# Side-chain swaps in a nanobody against ribosomal protein uL29

The site on bacterial large ribosomal subunit protein uL29 poses a mixed chemical problem. Acidic and basic side chains lie beside exposed nonpolar ones on a mostly helical surface, so a binder must accommodate charge and hydrophobicity within a small area. All structures and binding effects described here are computed estimates and would need confirming by experiment.

Target: MSKARDELNILRNLSDEELLRRVDELKRTLFALRSLVKIEGKGNSGQIRNAKKEIARILTIIRERQISKEKNTYKK

Starting nanobody: QVQLVESGGGLVQAGGSLRLSCAASGSSFRIEGMGWYRQAPGKQRELVAVIFPAGITLYADSVEGRSTISSDNAKNTVYLQLSSLKPEDTAVYYCNALVTYPSRPGRPESYWGQGTQVTVSS

In silico complex, binder last:
């Protein structure tokens, strides 16, 4: 299995609360990384990109769960 | 206010290793990033390594592959292991912390230690 697939599986095992906490950590990290990029002028654009990708993955998981709940709500 | 206390500097032979420690203390603060900068005489202070929330790390090219930054979040402490040391690594090493306070939201504030001398002899 690829490392990216393993990381996604870990995220899918987290609760909504745990996922939102991880998003907060990633957003805080992004803010700090952007400050250092301006000061240092190099070296962390890949880290910024990876953090953004993880946020997007988490939000997708949360949306998928919401859609599943909405489908169950419409069943009568 | 946050206070940063560095330790672990000293004199070491080329090819040797050192472990630097930095502990942050104070009340009601939150670490947003913590790491190490260094400054050799006549040069600008430069980033060595930093660790952030989420466990993301950043290393200067000059130390990548020969350094490891880690943290003990329970102690608000960061460690920098330097190996394969070269005379050009000689510098004052400064701990830096980016800090926020729950009591006053805003941009992170930067705090610096007094520095610890690392001298690498050939």
């Amino acid at each position: 299995m690829s490392k990216a697939r393993d990381e996604l599986n870990i995220l899918r095992n987290l609760s909504d609360e745990e996922l939102l906490r991880r998003v907060d950590e990633l957003k805080r990290t992004l803010f700090a990384l952007r400050s250092l990029v301006k000061i240092e002028g190099k070296g962390n654009s890949g880290q910024i990109r990876n953090a953004k990708k993880e946020i997007a993955r988490i939000l997708t998981i949360i949306r998928e769960r919401q859609i599943s709940k909405e489908k169950n709500t419409y069943k009568k | 206010q946050v206070q940063l206390v560095e330790s672990g500097g000293g004199l070491v032979q080329a090819g040797g290793s050192l472990r630097l420690s930095c502990a942050a203390s104070g009340s009601s603060f939150r670490i947003e990033g913590m790491g190490w900068y260094r400054q050799a005489p006549g040069k600008q202070r430069e980033l060595v390594a930093v660790i952030f929330p989420a466990g993301i790390t950043l290393y200067a090219d000059s130390v990548e592959g020969r350094s490891t930054i880690s943290s003990d979040n329970a102690k608000n402490t960061v460690y920098l292991q330097l190996s394969s040391l070269k005379p050009e690594d000689t510098a004052v090493y400064y701990c830096n912390a980016l800090v926020t306070y729950p009591s006053r939201p805003g941009r992170p504030e930067s705090y610096w230690g007094q520095g610890t001398q690392v001298t690498v002899s050939s």

Numbering is sequential along each chain and follows no antibody scheme. Swaps are always in the binder, and the residues they contact belong to the target. Each design is built on and compared with the working design, the best so far.

## 1. F52R and P53S

In CDR2, F52 rests on target T29, A32, L33 and L36, and P53 lies against R28. Benchmarked against the starting design, the double swap ranks far lower for predicted binding. No reliable pose emerges. Placing a charge on a largely nonpolar patch is a plausible cause, though the serine may contribute.

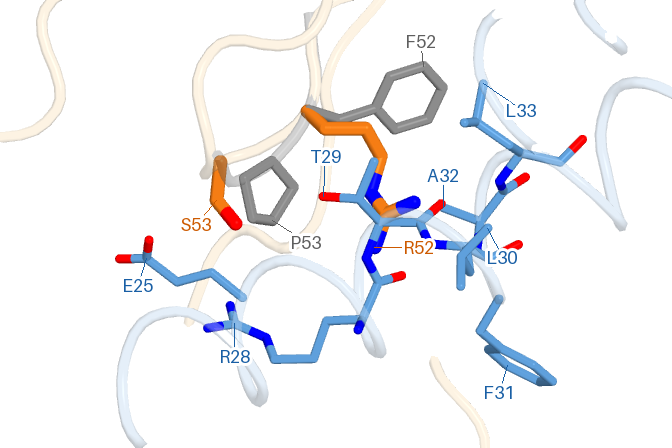
F52R and P53S are laid onto the earlier pose near target R28, T29, A32 and L33, with old side chains gray, new ones orange and target residues blue. Here and below, any dashes link polar atoms that lie close in one sampled model; the text goes by what most predictions agree on, which may be fewer bonds.

## 2. E32D and A54F

CDR1 residue E32 forms a salt bridge with target R28. A54, in CDR2, touches E25 and L26 and hydrogen-bonds through its backbone to R22. The predicted verdict on this pair is detrimental, and the pose is uncertain. Aspartate has less reach and phenylalanine needs much more room, so either could disturb the fit.

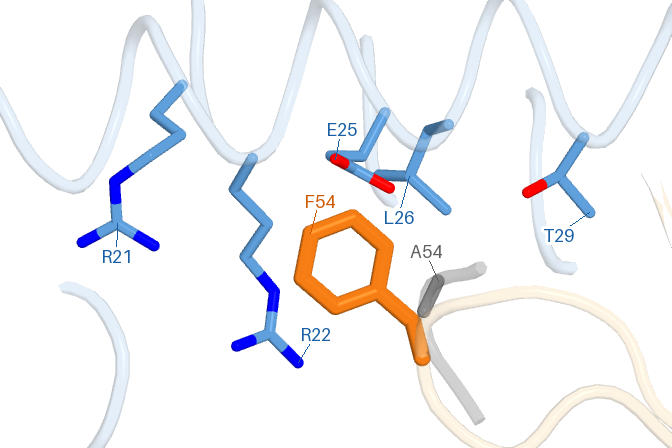
A54F is shown near target R22, E25, L26 and T29.

## 3. L58Y

L58, in CDR2, lies against target loop residue N44. The computed effect of L58Y on binding is a reduction. The variant has no dependable pose, but the rigid aromatic ring may be too bulky beside the loop.

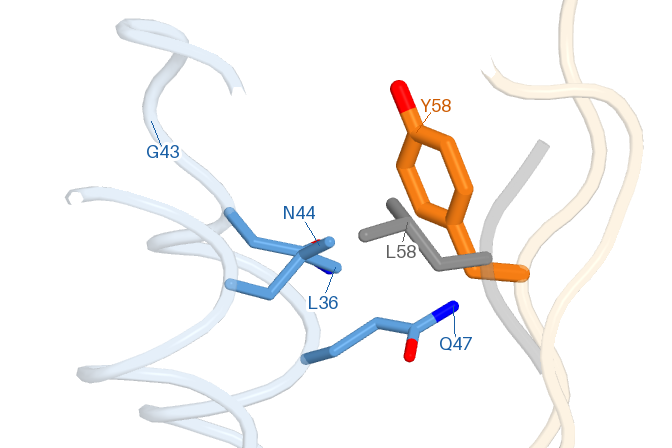
L58Y is shown near target L36, N44 and Q47.

## 4. P108R

CDR3 residue P108 contacts the ring of target F31. By the model's reckoning, P108R is a stronger binder, and it becomes the working design. Arginine keeps the F31 contact, while binder P53 and A54 gain contact with T29. Its long side chain may cover the ring better, or removing proline may let the binder settle differently.

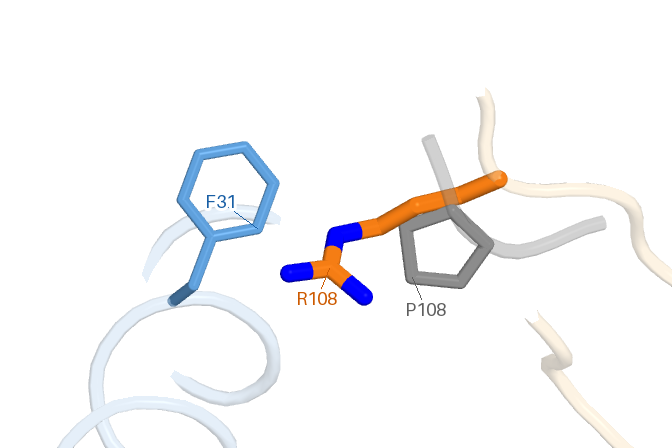
P108R is shown beside target F31.

## 5. V50G and P53A

In CDR2, V50 only grazes target L36, while P53 sits against E25, R28 and T29. With both swaps, the predicted interaction loses much of its strength, and the binder cannot be placed with confidence. Both remove nonpolar bulk and loosen the backbone, which could unsettle CDR2.

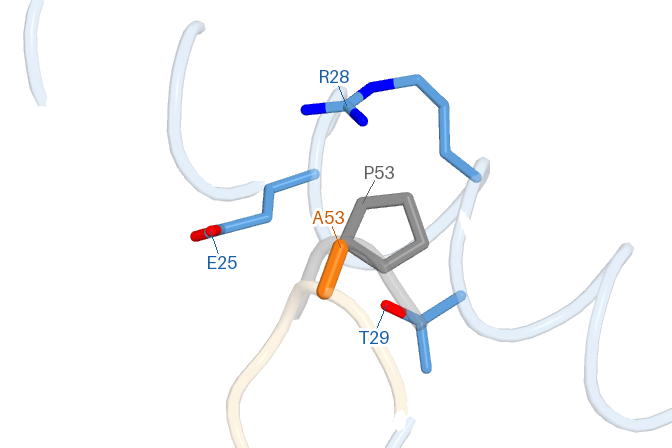
P53A is shown near target E25, R28 and T29.

## 6. R30H and I56L

CDR1 residue R30 forms a salt bridge with target D24 and lies against R28 despite their like charges. I56, in CDR2, touches T29. Compared with the working design, this pair ranks far lower for predicted binding and has no trustworthy pose. Histidine, shorter and mostly neutral, probably cannot keep the salt bridge, but leucine's different branching may also matter.

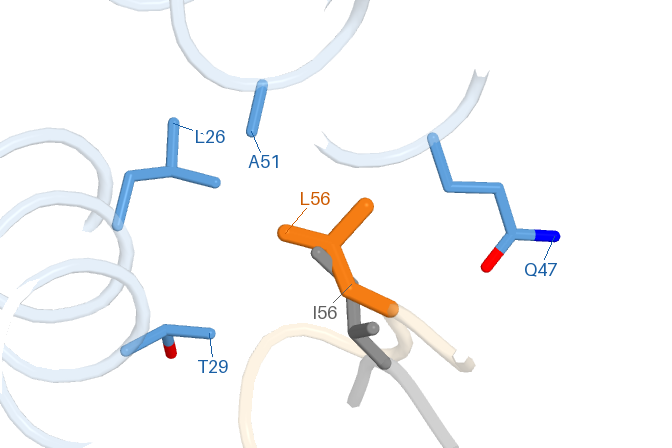
I56L is shown near target L26, T29 and Q47.

## 7. F52Y

F52 now contacts target T29, A32 and L33, and this swap adds only a hydroxyl. The computed verdict is detrimental. Tyrosine keeps those contacts, but binder A54 loses touch with T29, and binder T57 loses its backbone hydrogen bond to Q47. Accommodating the hydroxyl appears to shift the rest of CDR2.

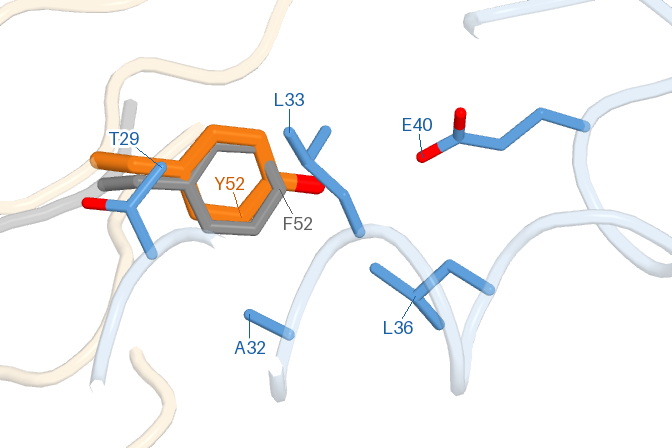
F52Y is shown near target T29, A32, L33 and L36.

## 8. E32Q

Binder E32 both lies against target R28 and pairs with its charge. The predicted effect of E32Q on binding is a large reduction, with no reliable pose. Because glutamine is nearly the same size but neutral, the result points to the salt bridge as a key anchor.

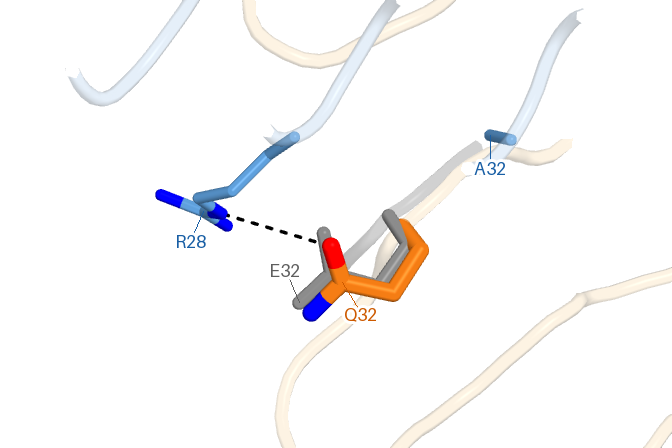
E32Q is shown near target R28 and A32.

## 9. L98M and R108L

In CDR3, L98 brushes target A32 and R108 rests on F31. The model rates the double swap a stronger binder, and both changes enter the working design. M98 still only brushes A32, whereas L108 contacts both F31 and A32, and binder V50 closes onto L36. Fuller nonpolar coverage by leucine is a likely reason, although methionine's share is not separated.

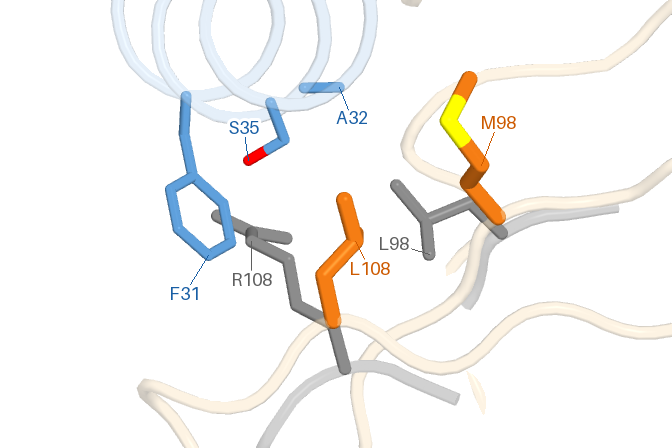
R108L and L98M are shown near target F31, A32 and S35.

## 10. F52I and L108D

Binder F52 covers target T29, A32 and L33, and L108 covers the adjoining F31 and A32. The modelled interaction weakens sharply with these swaps, and the pose is unresolved. Isoleucine lacks the ring's broad face and aspartate brings charge to a nonpolar surface, so both sides of the patch may suffer.

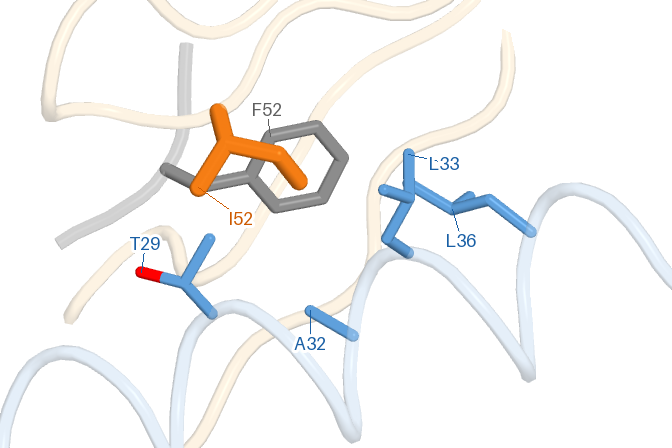
F52I is shown near target T29, A32, L33 and L36.

## 11. L58S

Binder L58 now makes only glancing contact with target L33, L36, N44 and Q47. Benchmarked against the working design, L58S ranks lower for predicted binding. Serine gains a hydrogen bond to N44, but binder V50 loses its packing on L36. Together with L58Y, this suggests that a medium-sized nonpolar side chain fills the space best.

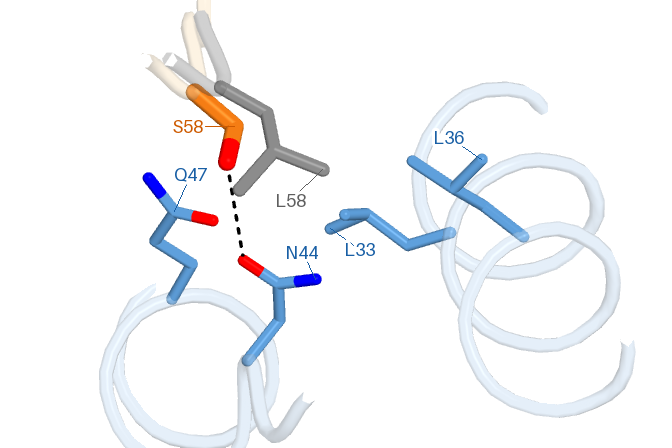
L58S is shown near target L33, L36, N44 and Q47.

## 12. E32D and T100I

Binder E32 packs and forms its salt bridge with target R28, while T100, in CDR3, skims F31. The predicted verdict on the pair is detrimental. D32 keeps the salt bridge without the packing, I100 contacts R28 and F31, and binder M98 reaches L36. However, binder I31 loses its backbone hydrogen bond to R28, and P53 loses contact with R28 and T29. Either the shorter acid or the bulkier isoleucine could be disturbing the arrangement around R28.

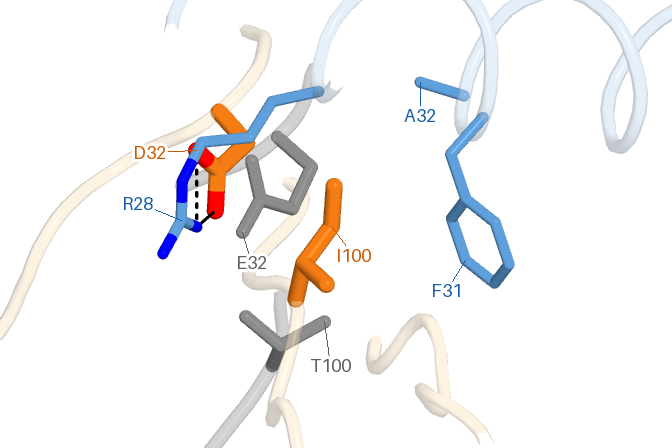
E32D and T100I are shown near target R28, F31 and A32.

## 13. F52W and L58N

Binder F52 sits on target T29, A32 and L33, and L58 lightly touches L33, L36, N44 and Q47. The computed effect on binding is a large reduction, and no firm pose is found. Tryptophan may overfill the patch, while asparagine removes nonpolar surface next to it.

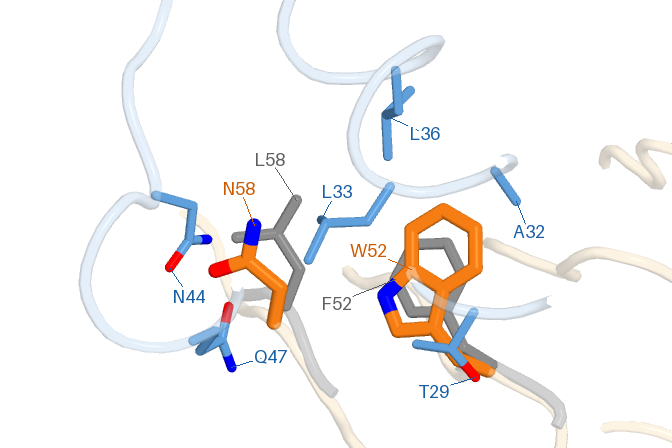
F52W and L58N are laid onto the earlier pose near target T29, A32, L33, L36, N44 and Q47.

## 14. F52N

Here the ring of binder F52, which lies on target T29, A32 and L33, gives way to a small amide. By the model's reckoning, F52N is a far weaker binder, with no dependable pose. This single swap suggests that the interface relies heavily on nonpolar contact at position 52.

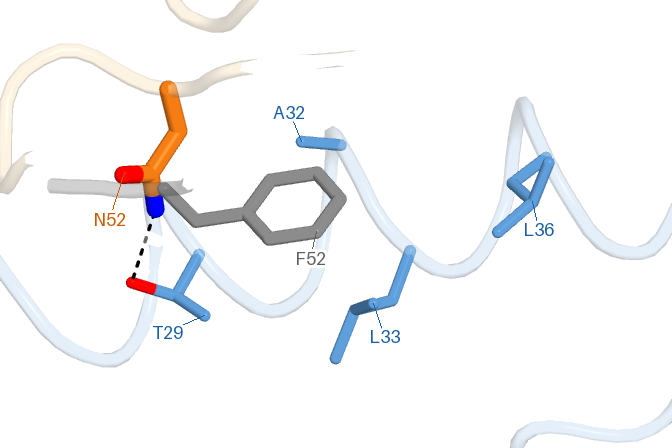
F52N is shown near target T29, A32, L33 and L36.

## 15. L108K

Binder L108 spans target F31 and A32. With L108K, the predicted interaction loses strength. Lysine keeps F31 but gives up A32, resembling the earlier arginine. A long, charged side chain can apparently lie along the ring, but branched leucine covers the patch more fully.

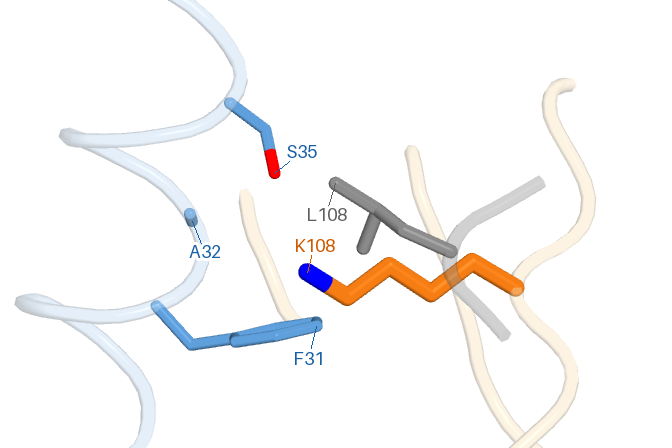
L108K is shown near target F31, A32 and S35.

## 16. P53V and V99I

Binder P53 contacts target E25, R28 and T29, whereas V99, in CDR3, has no consistent target contact. This pair ranks higher for predicted binding and is carried into the working design. V53 touches E25 and R28 but not T29, and I99 also makes no consistent contact. The contacts do not explain the gain, which could come from either swap.

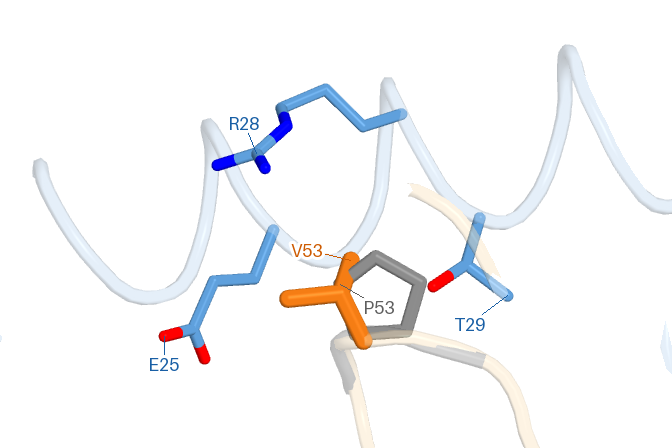
P53V is shown near target E25, R28 and T29.

## 17. V53R and L58K

Binder V53 lies against target E25 and R28, and L58 against L33 and N44. The computed verdict is strongly detrimental. R53 retains only E25, while K58 touches and hydrogen-bonds to N44 but leaves L33. The backbone hydrogen bonds from binder I31 to R28 and from T57 to Q47 disappear, as does V50's contact with L36. Repulsion between R53 and target R28, and lost nonpolar packing at position 58, could both contribute.

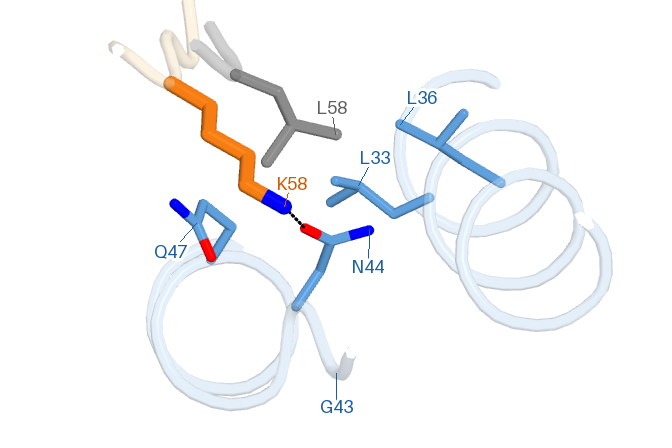
L58K is shown near target L33, L36, N44 and Q47.

## The best design

Design 16 is the best overall, differing from the start by P53V, L98M, V99I and P108L. Its predicted binding is far better than that of the starting design, and its interface is modelled with moderate confidence.

Final nanobody: QVQLVESGGGLVQAGGSLRLSCAASGSSFRIEGMGWYRQAPGKQRELVAVIFVAGITLYADSVEGRSTISSDNAKNTVYLQLSSLKPEDTAVYYCNAMITYPSRPGRLESYWGQGTQVTVSS

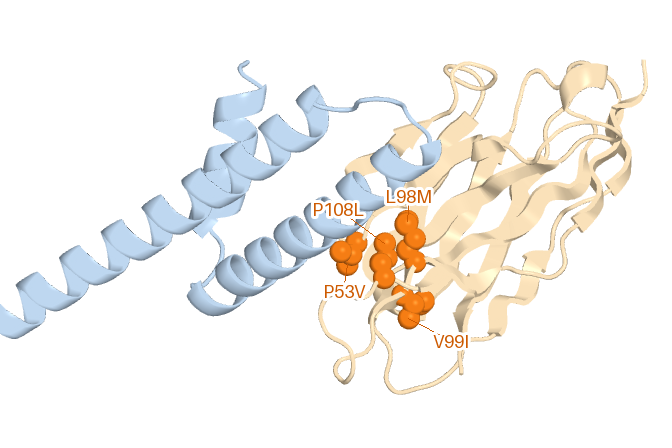
The final complex is shown with the target pale blue, the binder pale orange and the side chains that differ from the start as orange spheres.

## What this target favors

The predictions favor a nonpolar core with a charged anchor beside it. The clearest preferences are binder F52 on target T29, A32 and L33, binder L108 on F31 and A32, and binder E32 paired with R28. At position 58, leucine is preferred to both a larger ring and a small polar side chain.

Other positions are supported less directly. The best design keeps R30 against target D24, compact nonpolar side chains at 50, 53, 54 and 56, and backbone hydrogen bonds from I31, A54 and T57. V53, M98 and I99 enter only through paired swaps, so their individual value is unknown.

The predictions argue against neutralizing E32, making position 52 more polar, or replacing L108 with a charged residue. They also disfavor trading nonpolar packing for a hydrogen bond to target N44, or adding contacts at the cost of those already around R28.